Researcher: The target is an EVE domain-containing protein from Methanobacterium.

Target sequence: MVNYWLWVAKEDSMNDNDEVGSCQRWDGCDPDTEIGDYVLIYRISPHRDIKYLGEITKDCFLNTSKLPNEEYYCEFKILSNFEDELELKDMKDETELVEWYPLKNKFHKRLFSITEDYWKVLEKLIISKNQSSKDVFLN

Starting minibinder: MITSSYDLDKLLDKLFKEINKYAKTDEEMYEVLEKFIKENGISPEVAEILREYVDAFVKIGNEDFNSGGNYDELLDKEEEIIKLLRQ

Predicted complex (target, then binder):
């Protein structure tokens, strides 16, 4: 079963190489994260948008070497860099997202799981703005 | 006992599910929070950070959902909780 994730990323959380196919490290992932899972990246201020789709390429790993509050991390490759980002205002205007937990709670955490039902709503909205992304979501 | 960022994530989910279920006003959010602190045996130090977190959350709701500054404040509060637990 494939899981769907949302990463709420600060301005400098991702490395500078954001091209399709590039690798990113996600610090603070869920321990249930597995290779083949998908992640959408919401960028906070000044952007306030969903900009990237990623596919998990390395299982979640617990780093036990440094802290009493240990950190899980994984890696993902960028599958899409959306030319027409899904903006916060687009999501707020969508009636199917009114009860969506991350939006309802103002993206208050760095990590959320996305149910398949809400993932399909997000997919539809993203494809409506980025027709080239259709093939990536269907794969 | 909170020993990882995953444990903190679960604590915050538990709190906000209670808030979403029972609180219809800002005042009710604070009431839910104080009940949550008591029922889950949250230490005074962590409880104070949680109060600051909920204060920031309420402020975002009052200042316009699009304000990026308030989002940064929430993520910083999460980081403060993590730092406290590392002690």
């Amino acid at each position: 079963m494939v899981n769907y994730w949302l990463w709420v990323a600060k301005e400098d959380s991702m490395n500078d190489n954001d091209e399709v196919g590039s690798c990113q490290r996600w610090d603070g992932c869920d321990p249930d994260t597995e290779i083949g899972d998908y992640v959408l990246i919401y960028r906070i201020s000044p952007h306030r948008d969903i900009k990237y789709l990623g596919e998990i390429t390395k299982d979640c790993f617990l780093n036990t070497s440094k802290l009493p509050n240990e950190e899980y991390y994984c890696e993902f490759k960028i599958l899409s860099n959306f030319e027409d980002e899904l903006e916060l205002k687009d999501m707020k205007d969508e009636t199917e997202l009114v009860e969506w937990y991350p939006l309802k709670n103002k993206f208050h955490k760095r990590l959320f799981s996305i149910t398949e039902d809400y993932w399909k709503v997000l997919e539809k909205l993203i494809i409506s703005k980025n027709q080239s992304s259709k093939d990536v979501f269907l794969n | 006992m909170i020993t990882s960022s995953y444990d903190l994530d679960k604590l915050l989910d538990k709190l906000f599910k209670e808030i979403n279920k029972y609180a219809k006003t800002d005042e009710e959010m604070y009431e839910v929070l104080e009940k949550f602190i008591k029922e889950n045996g949250i230490s005074p130090e962590v409880a104070e950070i949680l109060r600051e977190y909920v204060d920031a959350f309420v402020k975002i709701g009052n200042e316009d959902f699009n304000s990026g500054g308030n989002y940064d404040e929430l993520l910083d509060k999460e980081e403060e909780i993590i730092k406290l637990l590392r002690q």

Modeller: All structures and outcomes here are computed rather than measured, with each effect judged by comparing predicted interfaces.

Researcher: What do the binder mutations Ser4→His, in the opening loop, and Leu74→Gln, in helix 4, do?

Modeller: The variant is predicted to bind more weakly than the starting design, which remains our reference. Ser4 only grazes target Glu70, while Leu74 rests against target His108. A polar glutamine may cover that ring poorly, but the variant cannot be placed reliably, so its contacts are unknown.

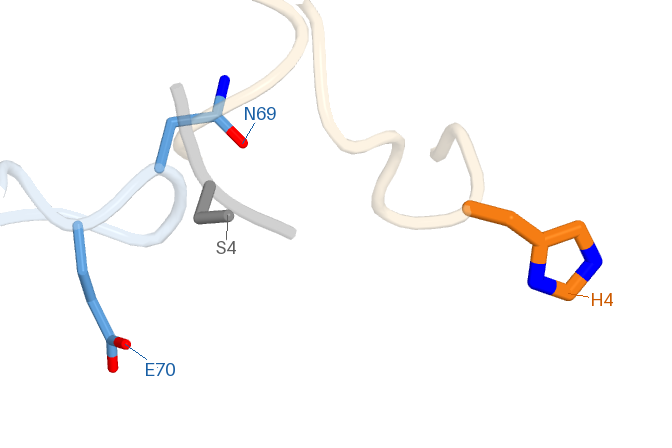
Ser4→His overlaid on the earlier pose near target Asn69 and Glu70, with the old side chain gray, the new one orange and target residues blue. The close-ups each come from a single predicted structure, whose polar contacts are dashed; the text follows the consensus of the predictions, so the two can differ.

Researcher: And Tyr6→Lys in helix 1 with Tyr53→Asp in helix 3?

Modeller: Predicted binding is reduced. In the reference, Tyr6 lies against target Asp30, Pro31 and Tyr72, and Tyr53 touches target His108 and hydrogen-bonds to its backbone. The new pose is uncertain, but charged replacements probably cannot reproduce this aromatic packing.

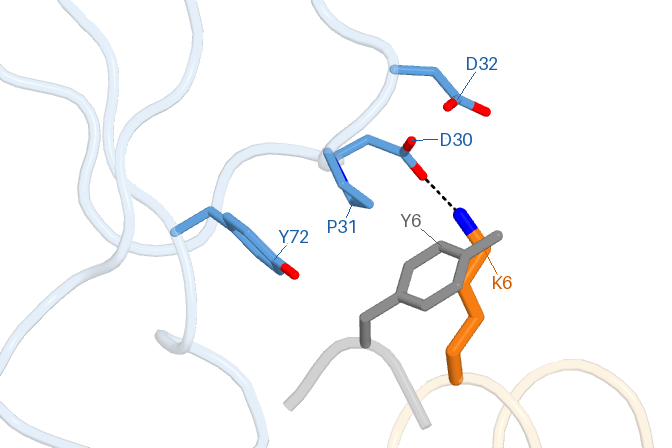
Tyr6→Lys beside target Asp30, Pro31 and Tyr72.

Researcher: What about Phe57→Ile in helix 3 and Leu85→Asn in helix 4?

Modeller: Predicted binding is greatly reduced, with no dependable pose. Phe57 sits against target Asn105, Lys106 and His108, whereas Leu85 has no lasting contact. Losing the flat ring is the likelier cause, though this step does not isolate it.

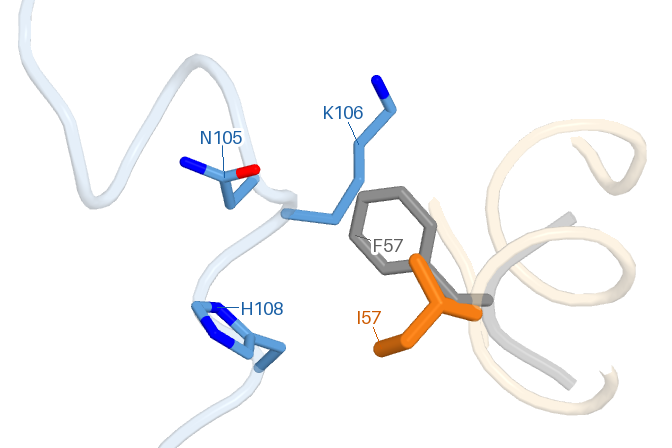
Phe57→Ile beside target Asn105, Lys106 and His108.

Researcher: How does Gly61→Trp, in the loop after helix 3, fare with Tyr71→Met in helix 4?

Modeller: This design is predicted to bind more weakly. Tryptophan leans on target Lys106, which glycine hardly reaches. Methionine keeps Tyr71's contact with target Phe107 and adds Ile44 and His108, but has no hydroxyl to bond to the Lys106 backbone. That bond may matter more than the added packing.

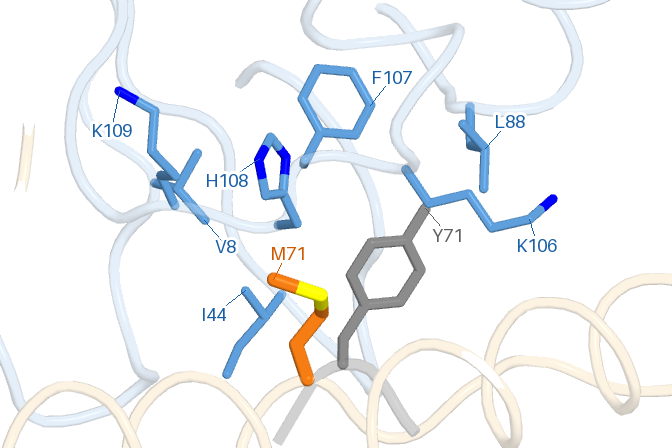
Tyr71→Met among target Ile44, Lys106, Phe107 and His108.

Researcher: What follows from Leu74→Tyr with Arg86→Met, near the binder's tail?

Modeller: Binding is predicted to be weaker. Leu74 meets target His108, and Arg86 lies along target Leu67 and Pro68. Tyrosine might crowd the histidine, but without a trustworthy pose the contacts cannot settle the cause.

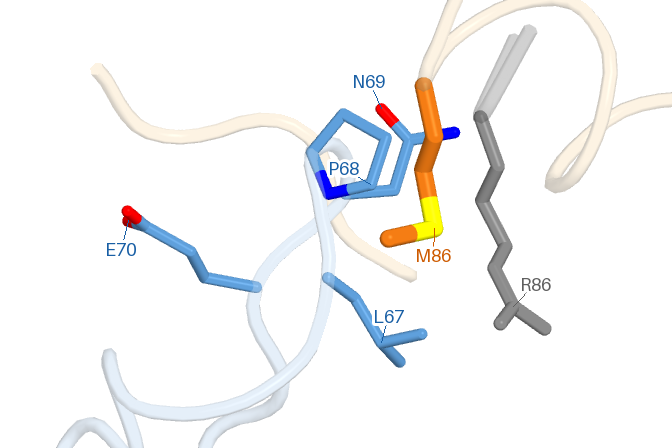
Arg86→Met overlaid on the earlier pose near target Leu67 and Pro68.

Researcher: And Phe65→Val, in the loop before helix 4, with Leu75→Lys in that helix?

Modeller: The pair reduces predicted binding and leaves the placement unclear. Phe65 reaches target Leu88, Lys92 and Lys106, and Leu75 touches target Lys10, Ile44 and Arg110. Valine may be too short, while lysine would bring positive charge to an already positive patch.

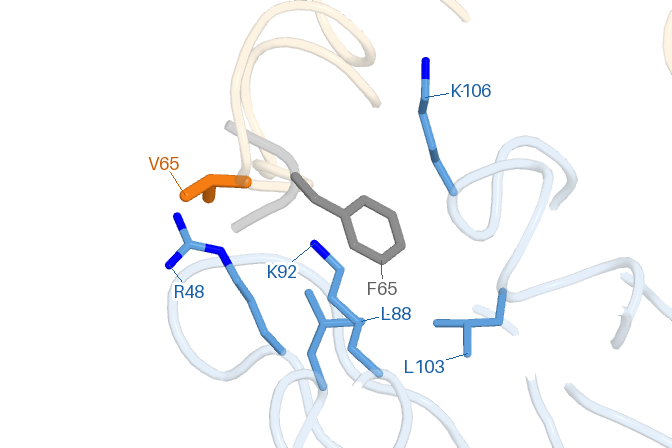
Phe65→Val near target Leu88, Lys92 and Lys106.

Researcher: What happens with Leu75→Phe and Glu78→Gln, both in helix 4?

Modeller: The design is predicted to bind more tightly and becomes the reference. Phe75 keeps leucine's partners and also reaches target Val8. Position 78 trades a salt bridge with target Arg110 for a hydrogen bond to the target's His108 backbone. Fuller packing, the new bond or both could be responsible.

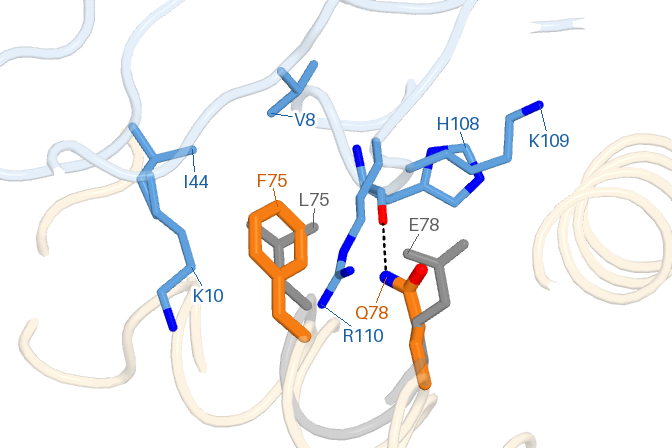
Leu75→Phe and Glu78→Gln with target Val8, Ile44, His108 and Arg110.

Researcher: How about Asn20→Pro in helix 1 with Phe65→Gln?

Modeller: Predicted binding falls. Asn20 only skims target Tyr101 and Asn105, but Phe65 nestles against target Leu88, Lys92 and Lys106. Neither replacement holds a contact, and the binder shifts. Proline may distort the helix, and glutamine is probably a poor substitute for a hydrophobic ring.

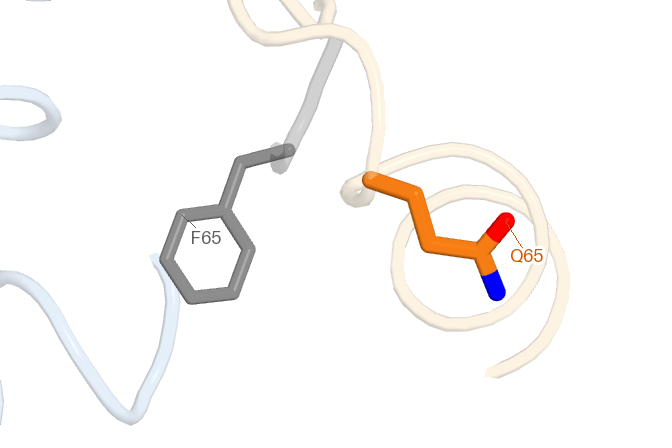
Phe65→Gln with the old binder overlaid on the new pose and no target residue near enough to draw.

Researcher: What do Phe16→Asp in helix 1 and the loop mutation Asp64→Asn give?

Modeller: Much weaker predicted binding, and no reliable pose. Phe16 lies against target Tyr101 and His108, while Asp64 merely brushes target Arg48 and Lys92. Putting a small charged group in place of that ring seems the more damaging change.

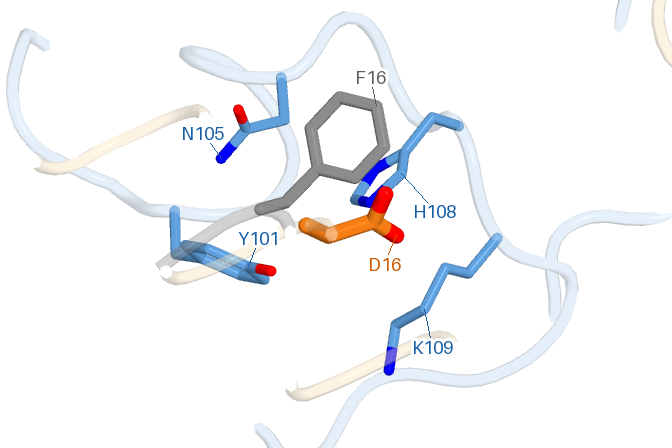
Phe16→Asp overlaid on the earlier pose near target Tyr101 and His108.

Researcher: And Phe57→Thr with Glu79→Gln in helix 4?

Modeller: Predicted binding drops sharply, and the variant's position is unresolved. Phe57 fits against target Asn105, Lys106 and His108, with its backbone bonded to Lys106. Glu79 scarcely reaches target Arg110 in this reference, so suspicion falls on threonine being too small to replace the ring.

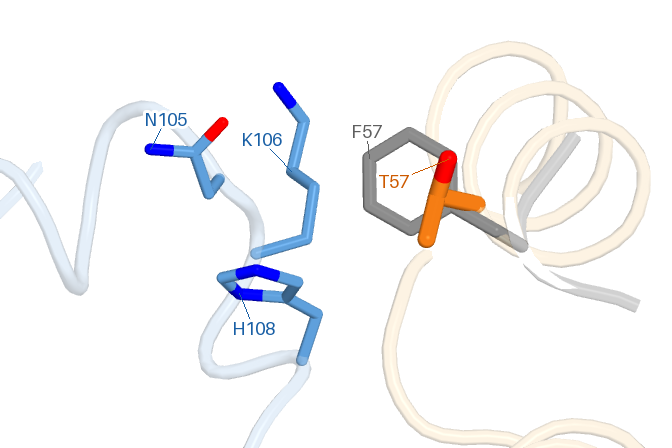
Phe57→Thr beside target Asn105, Lys106 and His108.

Researcher: What about Leu12→Ala in helix 1 with Asp64→Ser?

Modeller: This variant is predicted to bind far more weakly, with no convincing placement. Leu12 presses against target Lys109, and alanine may leave that lysine's hydrocarbon stem uncovered. Asp64 has only glancing contacts, yet both steps that replace it fare badly, so it may matter too.

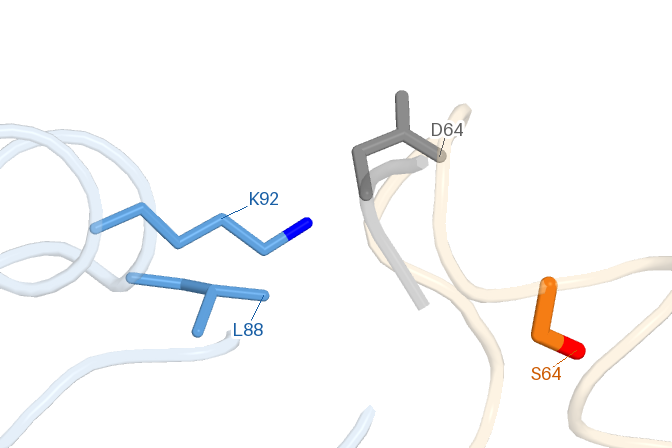
Asp64→Ser overlaid on the earlier pose near target Leu88 and Lys92.

Researcher: How do Phe57→Arg and, in the adjoining loop, Ile60→Trp fare?

Modeller: Predicted binding is greatly reduced. Both original residues touch target Lys106, which arginine could repel and tryptophan could crowd, though no firm pose confirms this. Isoleucine, threonine and arginine at binder position 57 all accompany large losses, each alongside another mutation.

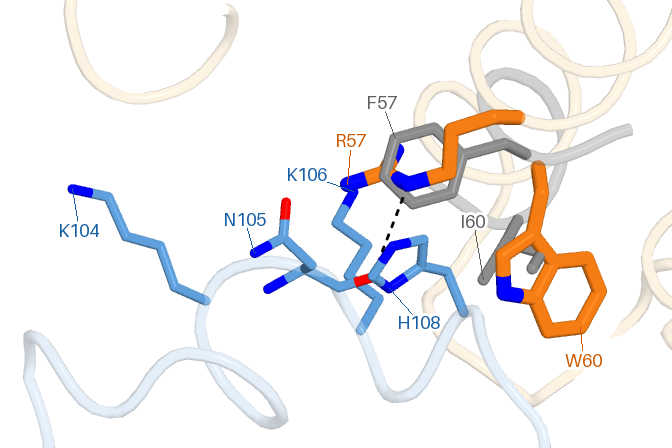
Phe57→Arg and Ile60→Trp near target Asn105, Lys106 and His108.

Researcher: What is the effect of Phe75→Asp with Arg86→Phe?

Modeller: The design is predicted to bind more weakly. Phe86 keeps arginine's contacts with target Pro68 and Asn69, but Asp75 gives up target Val8, Lys10, Ile44 and Arg110. Binder Asp9 also loses its salt bridge to target Lys109. Despite its positive charges, the patch facing position 75 appears to prefer a hydrophobic partner.

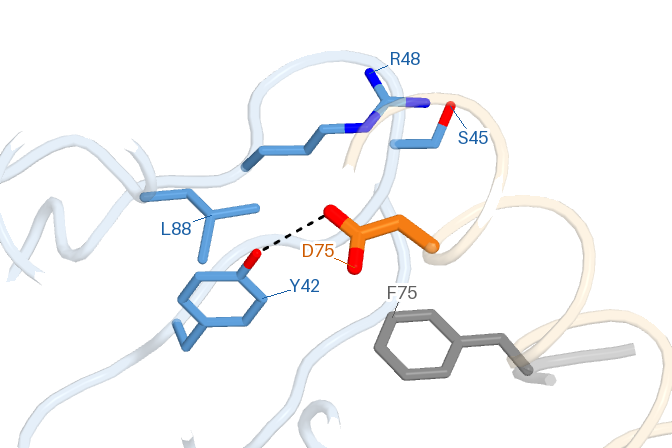
Phe75→Asp with the old binder overlaid on the new pose, showing target Tyr42, Ser45, Arg48 and Leu88.

Researcher: And Ser4→Thr with Asp72→Asn in helix 4?

Modeller: Predicted binding is improved, and both mutations enter the reference. Where serine only grazes target Glu70, threonine settles against it and target Tyr72, plausibly through its extra methyl group. Binder Asn72 loses aspartate's salt bridge to target Lys10 and just brushes Ile44, so its contacts suggest no obvious benefit.

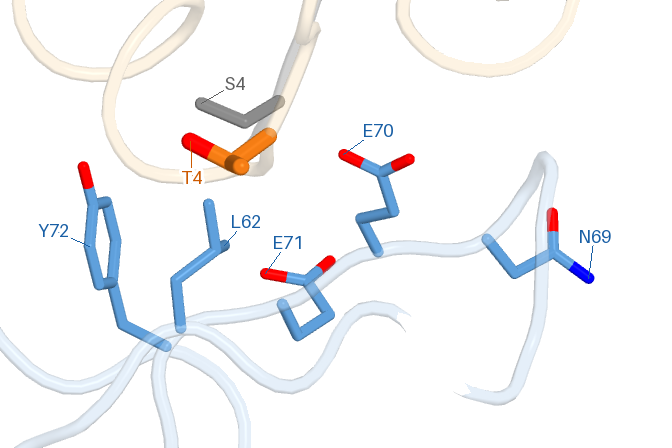
Ser4→Thr beside target Glu70, Glu71 and Tyr72.

Researcher: What comes of Tyr53→His with Phe75→Tyr?

Modeller: A large reduction in predicted binding. His53 loses tyrosine's hydrogen bond to the backbone of target His108. Tyr75 stays against target Lys10, Ile44 and Arg110 and gains hydrogen bonds to Arg110 and the Val8 backbone, but binder Tyr71 loses its bond to target Lys106. The new bonds apparently do not make up for those lost.

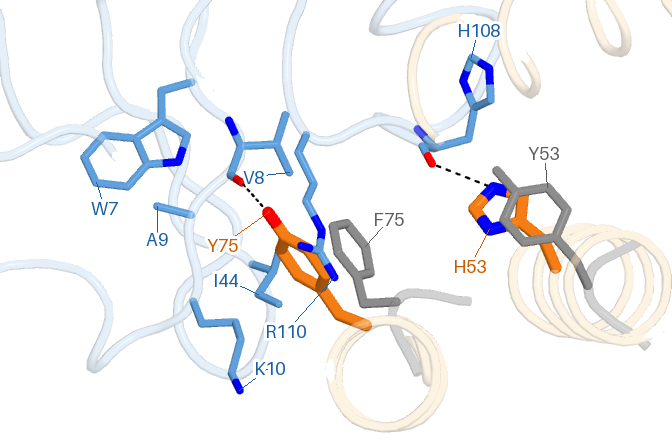
Phe75→Tyr and Tyr53→His with target Val8, Lys10, His108 and Arg110.

Researcher: How about Asp9→Ser in helix 1 and Gly68→Lys in the loop before helix 4?

Modeller: This version is predicted to bind more tightly and takes over as the reference. Asp9 by now only rests against target Lys109, whereas serine hydrogen-bonds to it. Gly68 skims target Ser45 and Arg48, and Lys68 finds no steady partner. However, the backbone of binder Asn62 gains a bond to target Lys92, so the loop may sit differently.

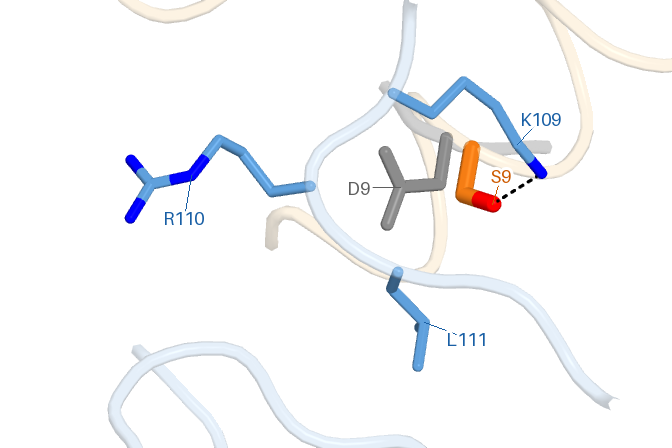
Asp9→Ser near target Lys109, Arg110 and Leu111.

Researcher: What do the reversions Thr4→Ser and Ser9→Asp do?

Modeller: Predicted binding is essentially unchanged, so the reference keeps Thr4 and Ser9. Ser4 loses touch with target Tyr72, while Asp9 swaps the hydrogen bond to target Lys109 for a salt bridge. These effects may cancel. The result also suggests that binder Asn72 and Lys68, both still present, together contribute more than their contacts reveal.

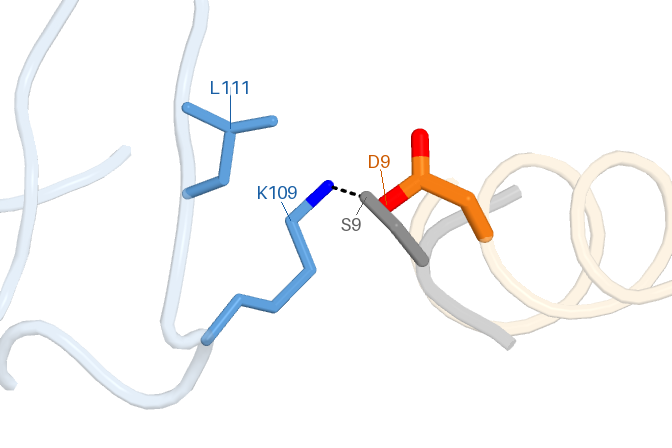
Ser9→Asp near target Lys109 and Leu111.

Researcher: And Phe65→Met with Phe75→Leu?

Modeller: Binding is predicted to be much weaker. Met65 retains target Leu88 and Lys106 but loses Lys92, Leu103 and Phe107. Leu75 retains target Lys10 and Arg110 but loses Val8, Ile44 and Lys109. Both replacements are hydrophobic, so size and shape probably matter at one or both sites.

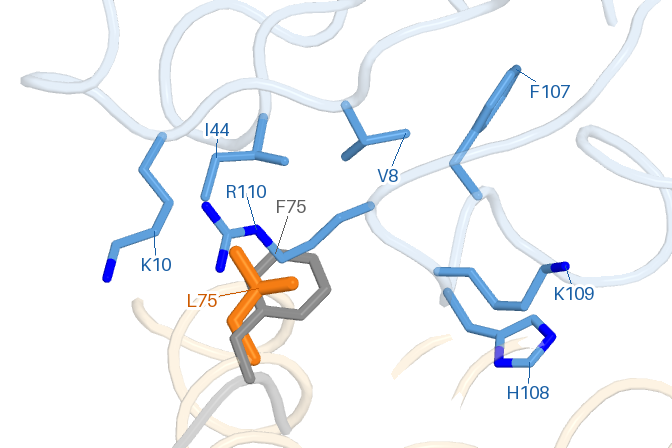
Phe75→Leu among target Val8, Lys10, Ile44 and Arg110.

Researcher: What about Thr4→Phe with Gly61→Trp?

Modeller: Predicted binding is reduced. Phe4 loses threonine's contact with target Tyr72 and hardly reaches target Glu70. Trp61 again leans on target Lys106, but backbone hydrogen bonds from binder Ser5 to target Glu71 and from binder Phe57 to Lys106 disappear. The added bulk may displace useful neighbours.

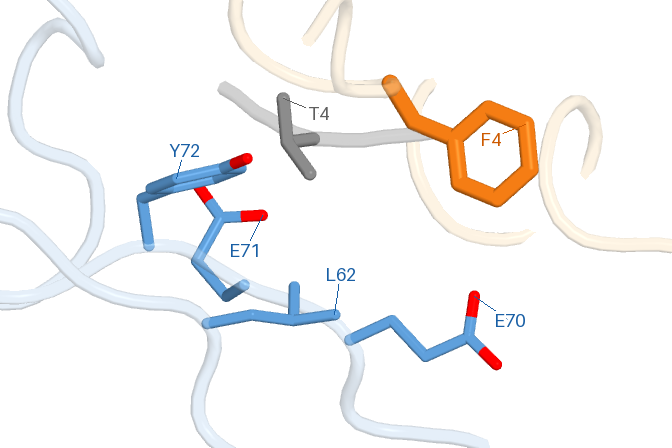
Thr4→Phe beside target Glu70, Glu71 and Tyr72.

Researcher: Which design is best overall?

Modeller: The one carrying Ser4→Thr, Asp9→Ser, Gly68→Lys, Asp72→Asn, Leu75→Phe and Glu78→Gln. It is predicted to bind far more tightly than the start, with a confidently modelled interface.

Its sequence: MITTSYDLSKLLDKLFKEINKYAKTDEEMYEVLEKFIKENGISPEVAEILREYVDAFVKIGNEDFNSKGNYNELFDKQEEIIKLLRQ

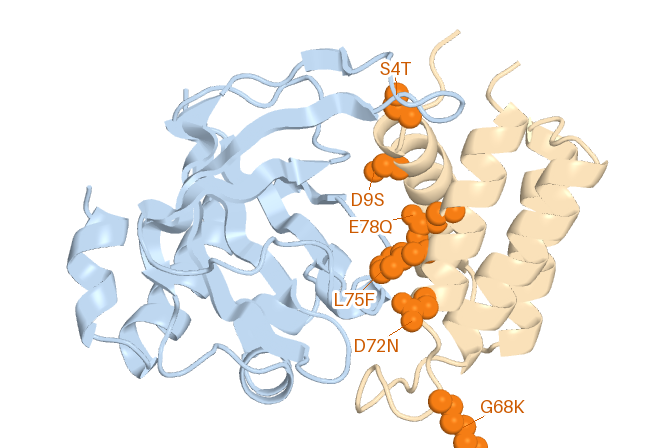
The whole final complex, with the target pale blue, the binder pale orange and side chains that differ from the start as orange spheres.

Researcher: What does this target want from a binder?

Modeller: The predictions favor hydrophobic cover around the target's stretch from Tyr101 to Arg110. That means binder rings at Phe16, Phe57 and Phe65, supported by Leu12, Ile60 and Leu74, with Phe75 extending to target Val8 and Ile44. They also favor side chains that hydrogen-bond to the target's backbone: binder Tyr53 and Gln78 to His108, and binder Tyr71 to Lys106. Near the binder's start, they favor keeping Tyr6, with small polar residues at positions 4 and 9.

They disfavor shrinking those rings or replacing them with charges, and adding bulk at binder positions 4 and 61. Because the mutations come in pairs, these individual preferences remain inferences. Although the site is rich in lysine and arginine, the predictions appear to favor close fit and backbone hydrogen bonds over added negative charge.